# Tuning a nanobody against a fungal DUF7053 protein

A lone tryptophan on a loop is the most distinctive residue of this site, a largely hydrophobic surface built from helices, strands and loops. The target is a DUF7053 domain-containing protein from Atheliaceae, possibly just one domain of it. All structures and outcomes here are model predictions, so experiments might show something different.

Target sequence: MSFLYSTHAVQKRTLLPAGTTRETALAALHNHRLLIKLNPLVVSCDPISDSACGSTRCYDIEDRIYLLPGKLWPSAVRYTGDFTDEVDGVRVVTHAPMGFEGRAKWSVEEVEGALAIVEDATLRCPVFLMPFIKATSKSSHDKMHASLTEKIEKQEVHD

Starting nanobody: QVQLVESGGGLVQAGDSLRLSCAASGLTLGSNVNGWFRQAPGREREFVASIDTSDTTTYGTDSVKGRFAISRDNAKNTMYLQMNSLKPEDTAVYYCAAVFLFSPYVAREYWGQGTQVTVSS

The two are predicted to dock like this:
Amino acid sequence: MSFLYSTHAVQKRTLLPAGTTRETALAALHNHRLLIKLNPLVVSCDPISDSACGSTRCYDIEDRIYLLPGKLWPSAVRYTGDFTDEVDGVRVVTHAPMGFEGRAKWSVEEVEGALAIVEDATLRCPVFLMPFIKATSKSSHDKMHASLTEKIEKQEVHD
Amino acid sequence: QVQLVESGGGLVQAGDSLRLSCAASGLTLGSNVNGWFRQAPGREREFVASIDTSDTTTYGTDSVKGRFAISRDNAKNTMYLQMNSLKPEDTAVYYCAAVFLFSPYVAREYWGQGTQVTVSS
């Protein structure tokens, strides 16, 4: 199936609580399962073969969705995520149905004596879905940053 | 079980109008992105029109824009494609679709079985 595609870009910076160490923040960003499970719909994430070059790790990810109110009709959505650790963070490439492709860089920065998590991301999707993506983008990324920050604050950054 | 069922296709003459319907069961239209696609013999399926959760509409080409109009009736769980000033080039199987987006990286799509539209010259 052939679609016209467009790209939506997001940059978001979130300050971490005072006293947070760079080591703890990086541990969170290098914990691939933690990052994947920031999406509350995920029910599994399984490593794929290590055939990729370099330090990239690939995962098969499954979400549970509900087609009826009250969780009455569970269904599944499957996609992949490719994680490449870097000294200051992680790069993620996501492939999902209908030719969706997400690319993100997550990093730890120091800003005026405090640490921050920085996300630089793009999402390529069929153009007819772009109004929906733009309408939901801020809320999605805000929730993801809040959940990640909470894990870092509680030092729940290891499996 | 999710079902999307198209109706309203048929054989018409150039210049005629048709209204296609897509009735949904097993999912609620309006809580996802809904759209119409078409496929002529020997061609790839192409985007015709979409309507999102905020009722914003998008059309695939300038030829379709201005002749076709997508709409949705949430009370009936049905969406429509009004096709005016039909041309032989509009001959195709028309499919409705519903797409769920659960994160920036996750989508799920459902398709109808299609309805034939044939426009004779």
């Amino acid at each position: 199936m052939s679609f016209l595609y467009s790209t939506h870009a997001v940059q978001k910076r979130t300050l971490l609580p005072a006293g947070t160490t760079r080591e703890t923040a990086l541990a969170a960003l290098h914990n691939h399962r933690l990052l994947i499970k920031l999406n509350p719909l995920v029910v599994s994430c399984d490593p794929i073969s290590d055939s990729a070059c370099g330090s990239t790790r690939c995962y098969d990810i499954e979400d549970r969705i509900y087609l009826l109110p009250g969780k009455l009709w569970p269904s599944a959505v499957r996609y992949t995520g490719d994680f490449t650790d870097e000294v200051d963070g992680v790069r993620v490439v996501t492939h999902a149905p209908m030719g969706f492709e997400g690319r993100a860089k997550w990093s730890v920065e120091e800003v005026e004596g405090a640490l921050a998590i920085v996300e630089d991301a793009t999402l390529r999707c069929p153009v007819f879905l772009m109004p929906f993506i733009k309408a939901t983008s801020k809320s999605s990324h805000d929730k993801m940053h809040a959940s990640l920050t909470e894990k870092i604050e509680k030092q729940e950054v290891h499996d | 079980q999710v079902q999307l069922v198209e109706s309203g296709g048929g054989l018409v003459q150039a210049g005629d109008s048709l209204r296609l319907s897509c009735a949904a069961s097993g999912l609620t239209l309006g809580s996802n992105v809904n759209g119409w696609f078409r496929q002529a013999p020997g061609r790839e399926r192409e985007f015709v029109a979409s309507i999102d959760t905020s009722d914003t509409t998008t059309y695939g080409t300038d030829s379709v824009k201005g002749r076709f109009a997508i709409s949705r009736d949430n009370a009936k769980n049905t969406m429509y494609l009004q096709m005016n000033s039909l041309k032989p080039e509009d001959t195709a199987v028309y499919y409705c679709a519903a797409v769920f987006l659960f994160s920036p990286y996750v989508a799920r799509e459902y398709w109808g079985q299609g309805t034939q539209v044939t426009v004779s010259s």

Numbering is sequential along each chain and follows no antibody scheme. Every mutation was in the binder, and each variant was built on and compared with the incumbent, the best design up to that point.

## 1. V99R

V99R, in CDR3, was predicted to be deleterious. It swapped a small hydrophobic side chain for a long cationic one. Neither the starting nanobody nor this variant could be placed reliably on the target, so contacts could not explain the result.

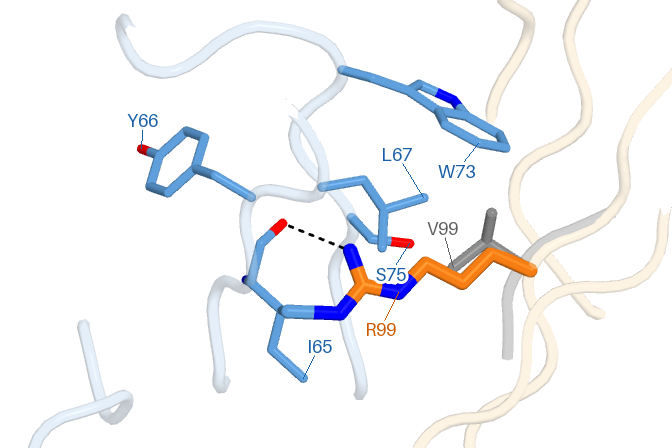
V99R with the old binder laid onto the new pose, showing the old side chain in gray, the new in orange, and target I65, L67 and W73 in blue. These views use one predicted model apiece and draw its polar contacts as dashes; the discussion ignores those that don't recur across predictions.

## 2. S50V

With S50V in CDR2, the prediction was essentially unchanged. Trading a hydroxyl for a branched hydrophobic group left the binding mode unresolved, and serine stayed.

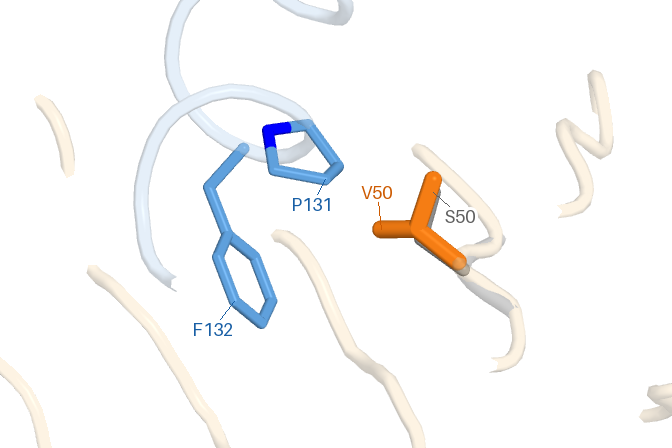
S50V near target P131 and F132, with the old binder overlaid on the new pose.

## 3. V33L

V33L came out behind in the prediction. This CDR1 side chain grew longer while staying hydrophobic, but there was no dependable pose to show why that mattered.

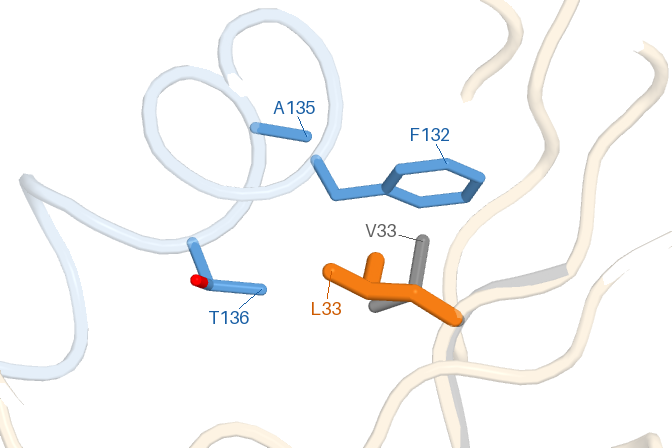
V33L near target F132, A135 and T136, with the old binder overlaid on the new pose.

## 4. F100N

F100N made the nanobody less likely to bind, by the model. A CDR3 aromatic ring became a small polar amide. Lost hydrophobic surface may have been the cost, though the placement remained uncertain.

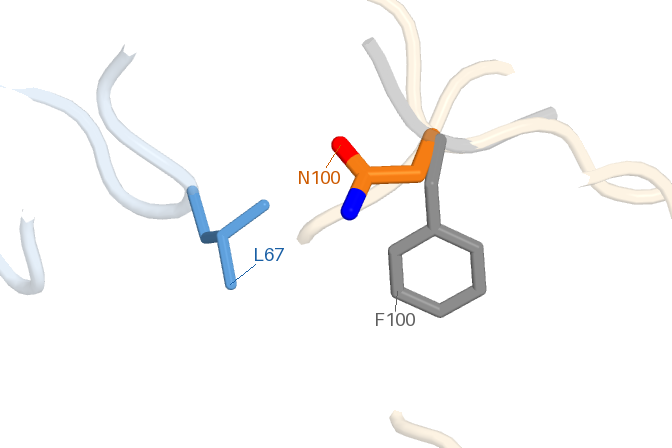
F100N beside target L67, with the old binder overlaid on the new pose.

## 5. S50N

The modelled interaction got weaker with S50N. An amide fared worse than serine at this CDR2 position, where valine had been tolerated, and no trustworthy contacts indicated why.

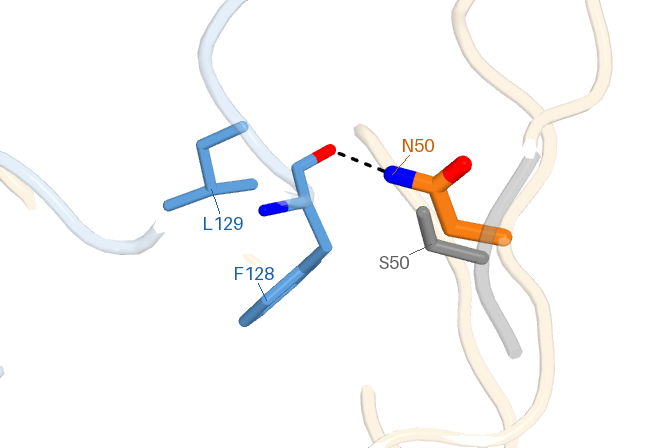
S50N with target F128 and L129.

## 6. L27H+D52K+L101M

L27H+D52K+L101M was predicted to be deleterious. It added polarity to CDR1, reversed a charge in CDR2 and put a more flexible side chain in CDR3. The pose stayed unsettled, and the effects could not be separated.

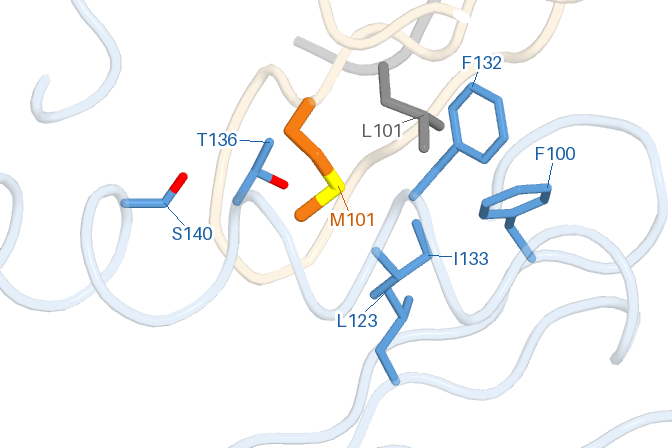
L101M among target F100, L123, F132 and I133.

## 7. S50R

S50R fell behind the incumbent in the prediction. Together with the asparagine result, this hinted that larger polar side chains suited this CDR2 position poorly, although no reliable structure supported the idea.

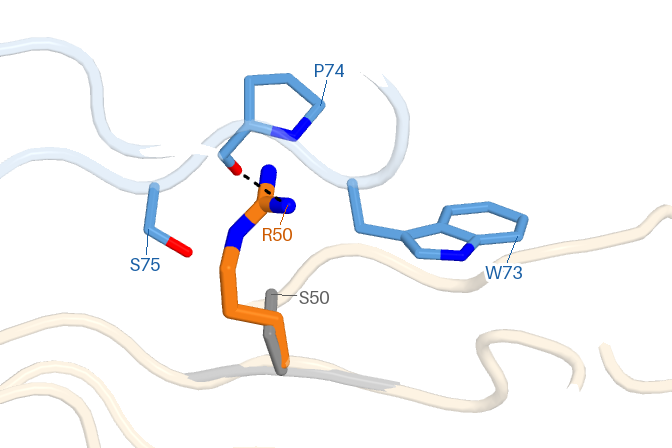
S50R near target W73, P74 and S75, with the old binder overlaid on the new pose.

## 8. T28G

T28G weakened the modelled interaction. Glycine may have loosened CDR1, but with the complex still poorly defined, that was only an inference from general chemistry.

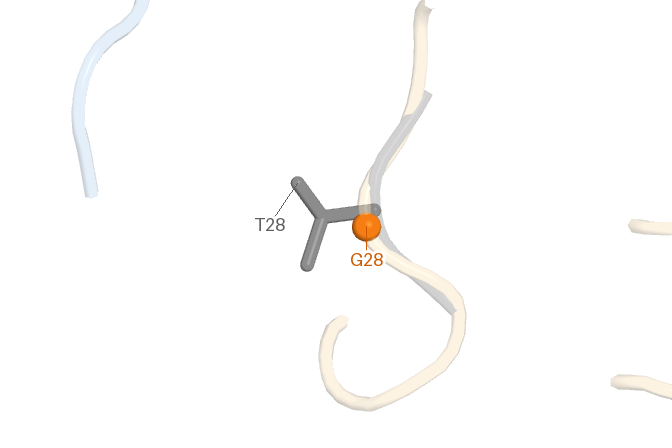
T28G with the old binder overlaid on the new pose and no target residue close enough to draw.

## 9. L27F+V33L+P104I

L27F+V33L+P104I was predicted to be neutral. It enlarged two CDR1 hydrophobic residues and replaced a CDR3 proline, without settling the pose. Since V33L alone had been unfavorable, the other mutations may have offset it. The starting nanobody remained the incumbent.

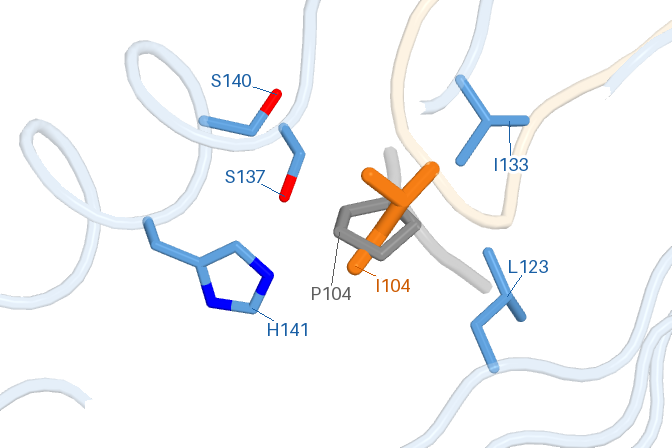
P104I among target L123, I133, S137, S140 and H141.

## 10. F100V+F102A+S103T

F100V+F102A+S103T came out far ahead in the prediction and became the incumbent. With these CDR3 mutations, the nanobody took up a well-defined position. Its V100 rested against target I65 and L67, a natural match of aliphatic side chains. Binder A102 only grazed target L41, D63, I65 and V77, while binder T103 brushed target N39, L41 and D63.

Removing two bulky rings may have let the loop fit against the surface, with valine keeping the hydrophobic character that asparagine had lacked at position 100. No single mutation could be given the credit.

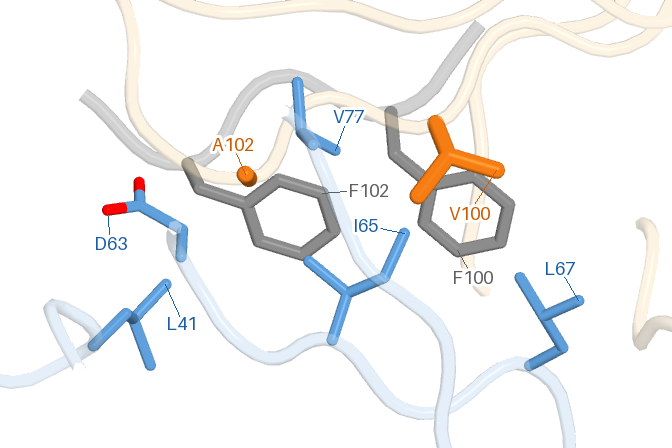
F102A and F100V with target L41, D63, I65, L67 and V77.

## 11. Y105D

The modelled interface improved with Y105D, which was carried forward. The CDR3 tyrosine had lain against target L123 on a strand and H141 on a helix, hydrogen bonding to the histidine. Aspartate made only glancing contact with target A96, F100 and L123.

These thinner contacts did not explain the gain. Shedding another large ring may have eased the fit of the loop.

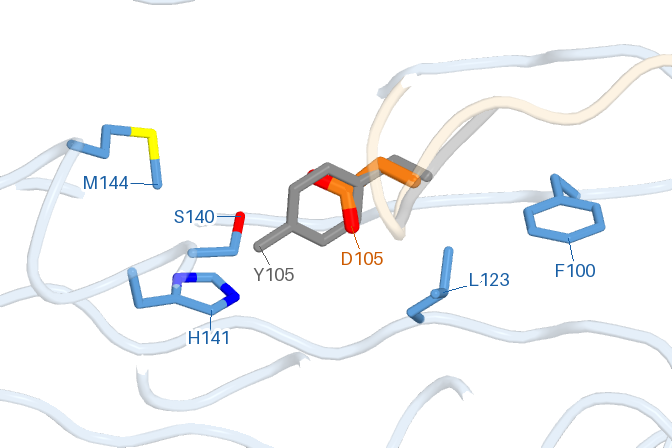
Y105D with target F100, L123, S140 and H141.

## 12. S50P+L101K+P104Y

S50P+L101K+P104Y was predicted to be strongly deleterious, and the defined pose was lost. In the incumbent, binder L101 had sat against target F100 and F132, binder P104 against the target's helical T136 and S140, and binder S50 at the very edge of target F128.

Placing lysine's charge against two aromatic rings was a plausible cause. A bulky tyrosine in CDR3 or a proline restricting the CDR2 backbone could also have contributed.

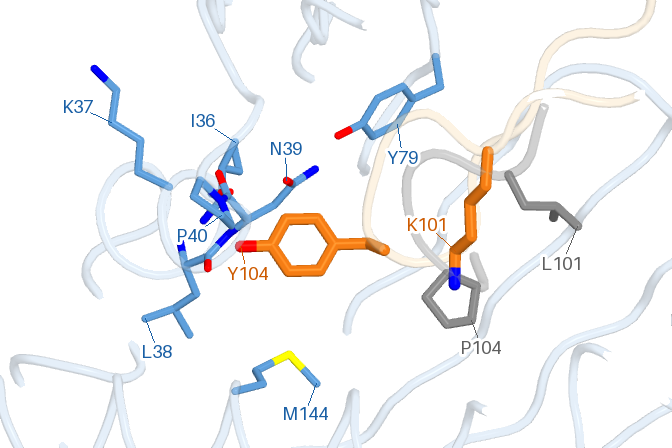
P104Y and L101K laid onto the earlier design's pose, with target I36, N39, Y79 and M144.

## 13. D52P+D105P+R108G

By the model, D52P+D105P+R108G was much less likely to bind. Binder D52 in CDR2 had leaned on target F132, while binder D105 made only light contacts. Binder R108 in CDR3 had lain along target V77 and hydrogen bonded to target S75 and the backbone of A76.

The variant had no reliable placement. Glycine could not replace arginine's side-chain interactions, and the prolines may have distorted their loops, so the blame could not be assigned.

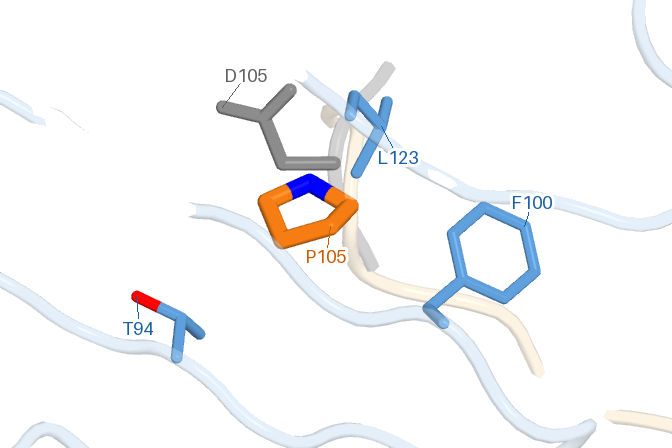
D105P with target T94, F100 and L123.

## 14. L101F

L101F strengthened the modelled interaction and joined the incumbent. Leucine at this CDR3 position had contacted target F100 and F132. Phenylalanine kept both and also reached L129 and I133 on the target helix. Nearby, binder V100, A102 and P104 gained packing against target I65, D63 and S137, respectively.

The larger ring probably filled the hydrophobic space between strand and helix more completely, which may have helped seat its neighbors.

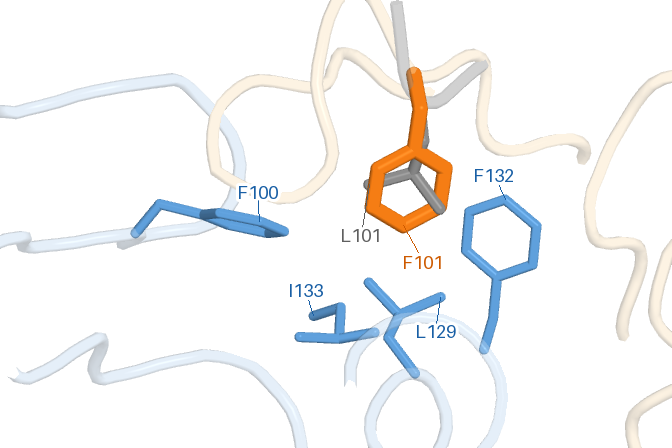
L101F among target F100, L129, F132 and I133.

## 15. V99N+V100S+F101Y

The modelled interface deteriorated sharply with V99N+V100S+F101Y. Binder V99 had nestled against target M98, F128 and L129, binder V100 against target I65 and L67, and binder F101 within its hydrophobic cluster.

Each mutation put a polar group into this nonpolar stretch of CDR3, and no dependable pose remained. The cost of burying such groups without partners was a likely reason, though none was tested alone.

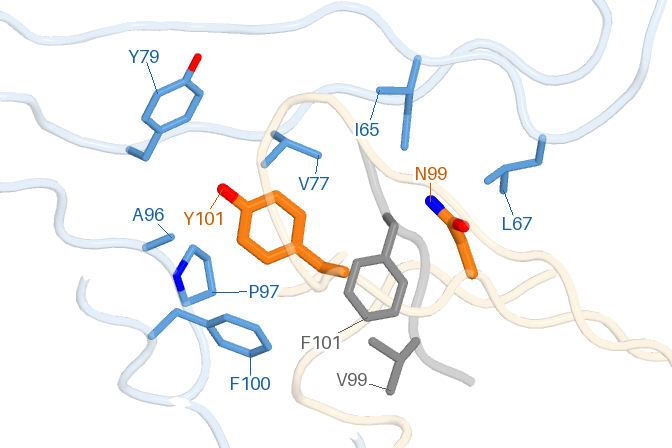
F101Y and V99N with target I65, L67, V77, Y79 and F100.

## 16. P104V

P104V came out level in the prediction, so proline stayed. That CDR3 proline had touched target T136, S137 and S140, and valine kept both serines while exchanging T136 for I133. Binder F37 also picked up target M1, and binder V106 picked up target A96, without a net benefit. Either compact nonpolar side chain seemed to suit this helical face.

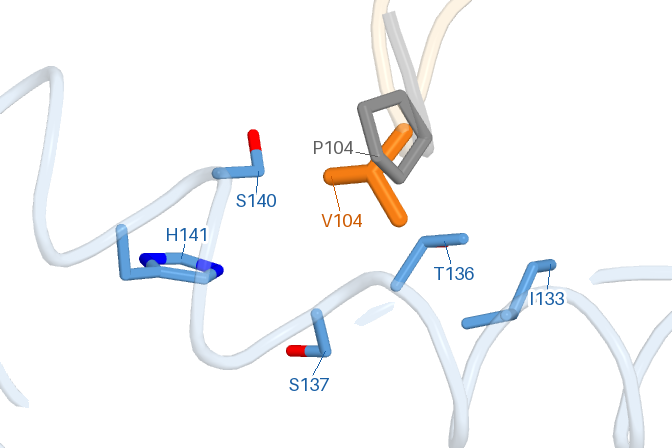
P104V with target I133, T136, S137 and S140.

## 17. E109I

E109I made the modelled interaction far weaker. The CDR3 glutamate had rested on target M98, and with isoleucine the nanobody could no longer be placed with confidence.

That contact did not explain so large a loss, since isoleucine would ordinarily suit a methionine. Glutamate's charge or its lack of beta branching may have supported the loop's shape.

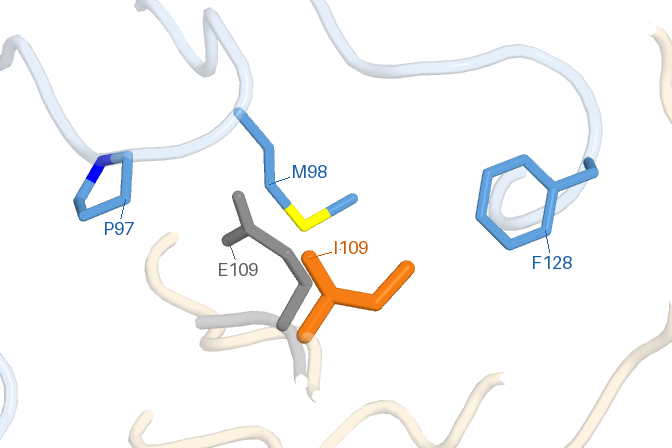
E109I with target P97, M98 and F128.

## The resulting design and what the target favors

The best design carried F100V+L101F+F102A+S103T+Y105D, all in CDR3. It came out far ahead of the start in the prediction and had a confidently modelled interface.

Final sequence: QVQLVESGGGLVQAGDSLRLSCAASGLTLGSNVNGWFRQAPGREREFVASIDTSDTTTYGTDSVKGRFAISRDNAKNTMYLQMNSLKPEDTAVYYCAAVVFATPDVAREYWGQGTQVTVSS

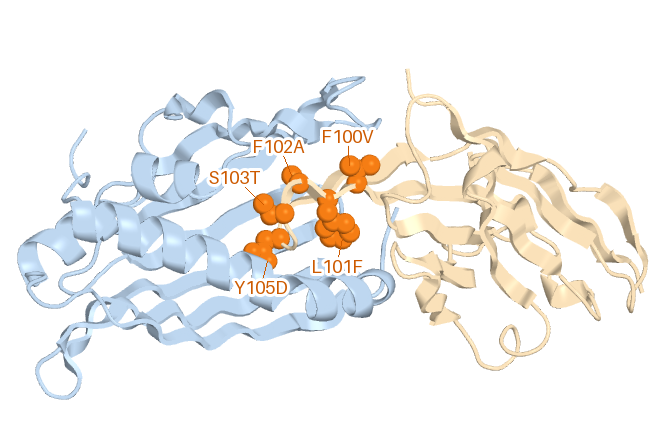
The whole final complex, with the target in pale blue, the binder in pale orange and the side chains that differ from the start as orange spheres.

The predictions favor a hydrophobic run at binder positions 99 to 101. That means valine at 99 against target M98, F128 and L129, valine at 100 against target I65 and L67, and phenylalanine at 101 among target F100, L129, F132 and I133.

Beyond that run, they favor compact side chains: alanine and threonine at 102 and 103, tested only as part of a group, proline or valine at 104, and aspartate over tyrosine at 105. In the final model, that aspartate lay against target L123 and hydrogen bonded to target H141.

Unchanged residues completed the modelled interface. Binder R108 hydrogen bonded to the backbone of target A76, binder Y110 to target S75, and the backbone of binder T28 to that of target L67. Binder V33 met target L129 and F132, while framework residues F37, R45, F47 and W111 together covered target M1, F3 and F128.

The predictions argue against making positions 99 to 101 polar or replacing binder E109 with isoleucine. They also disfavor new prolines at 50, 52 and 105, tyrosine at 104 and glycine at 108, although those mutations were seen only in combinations.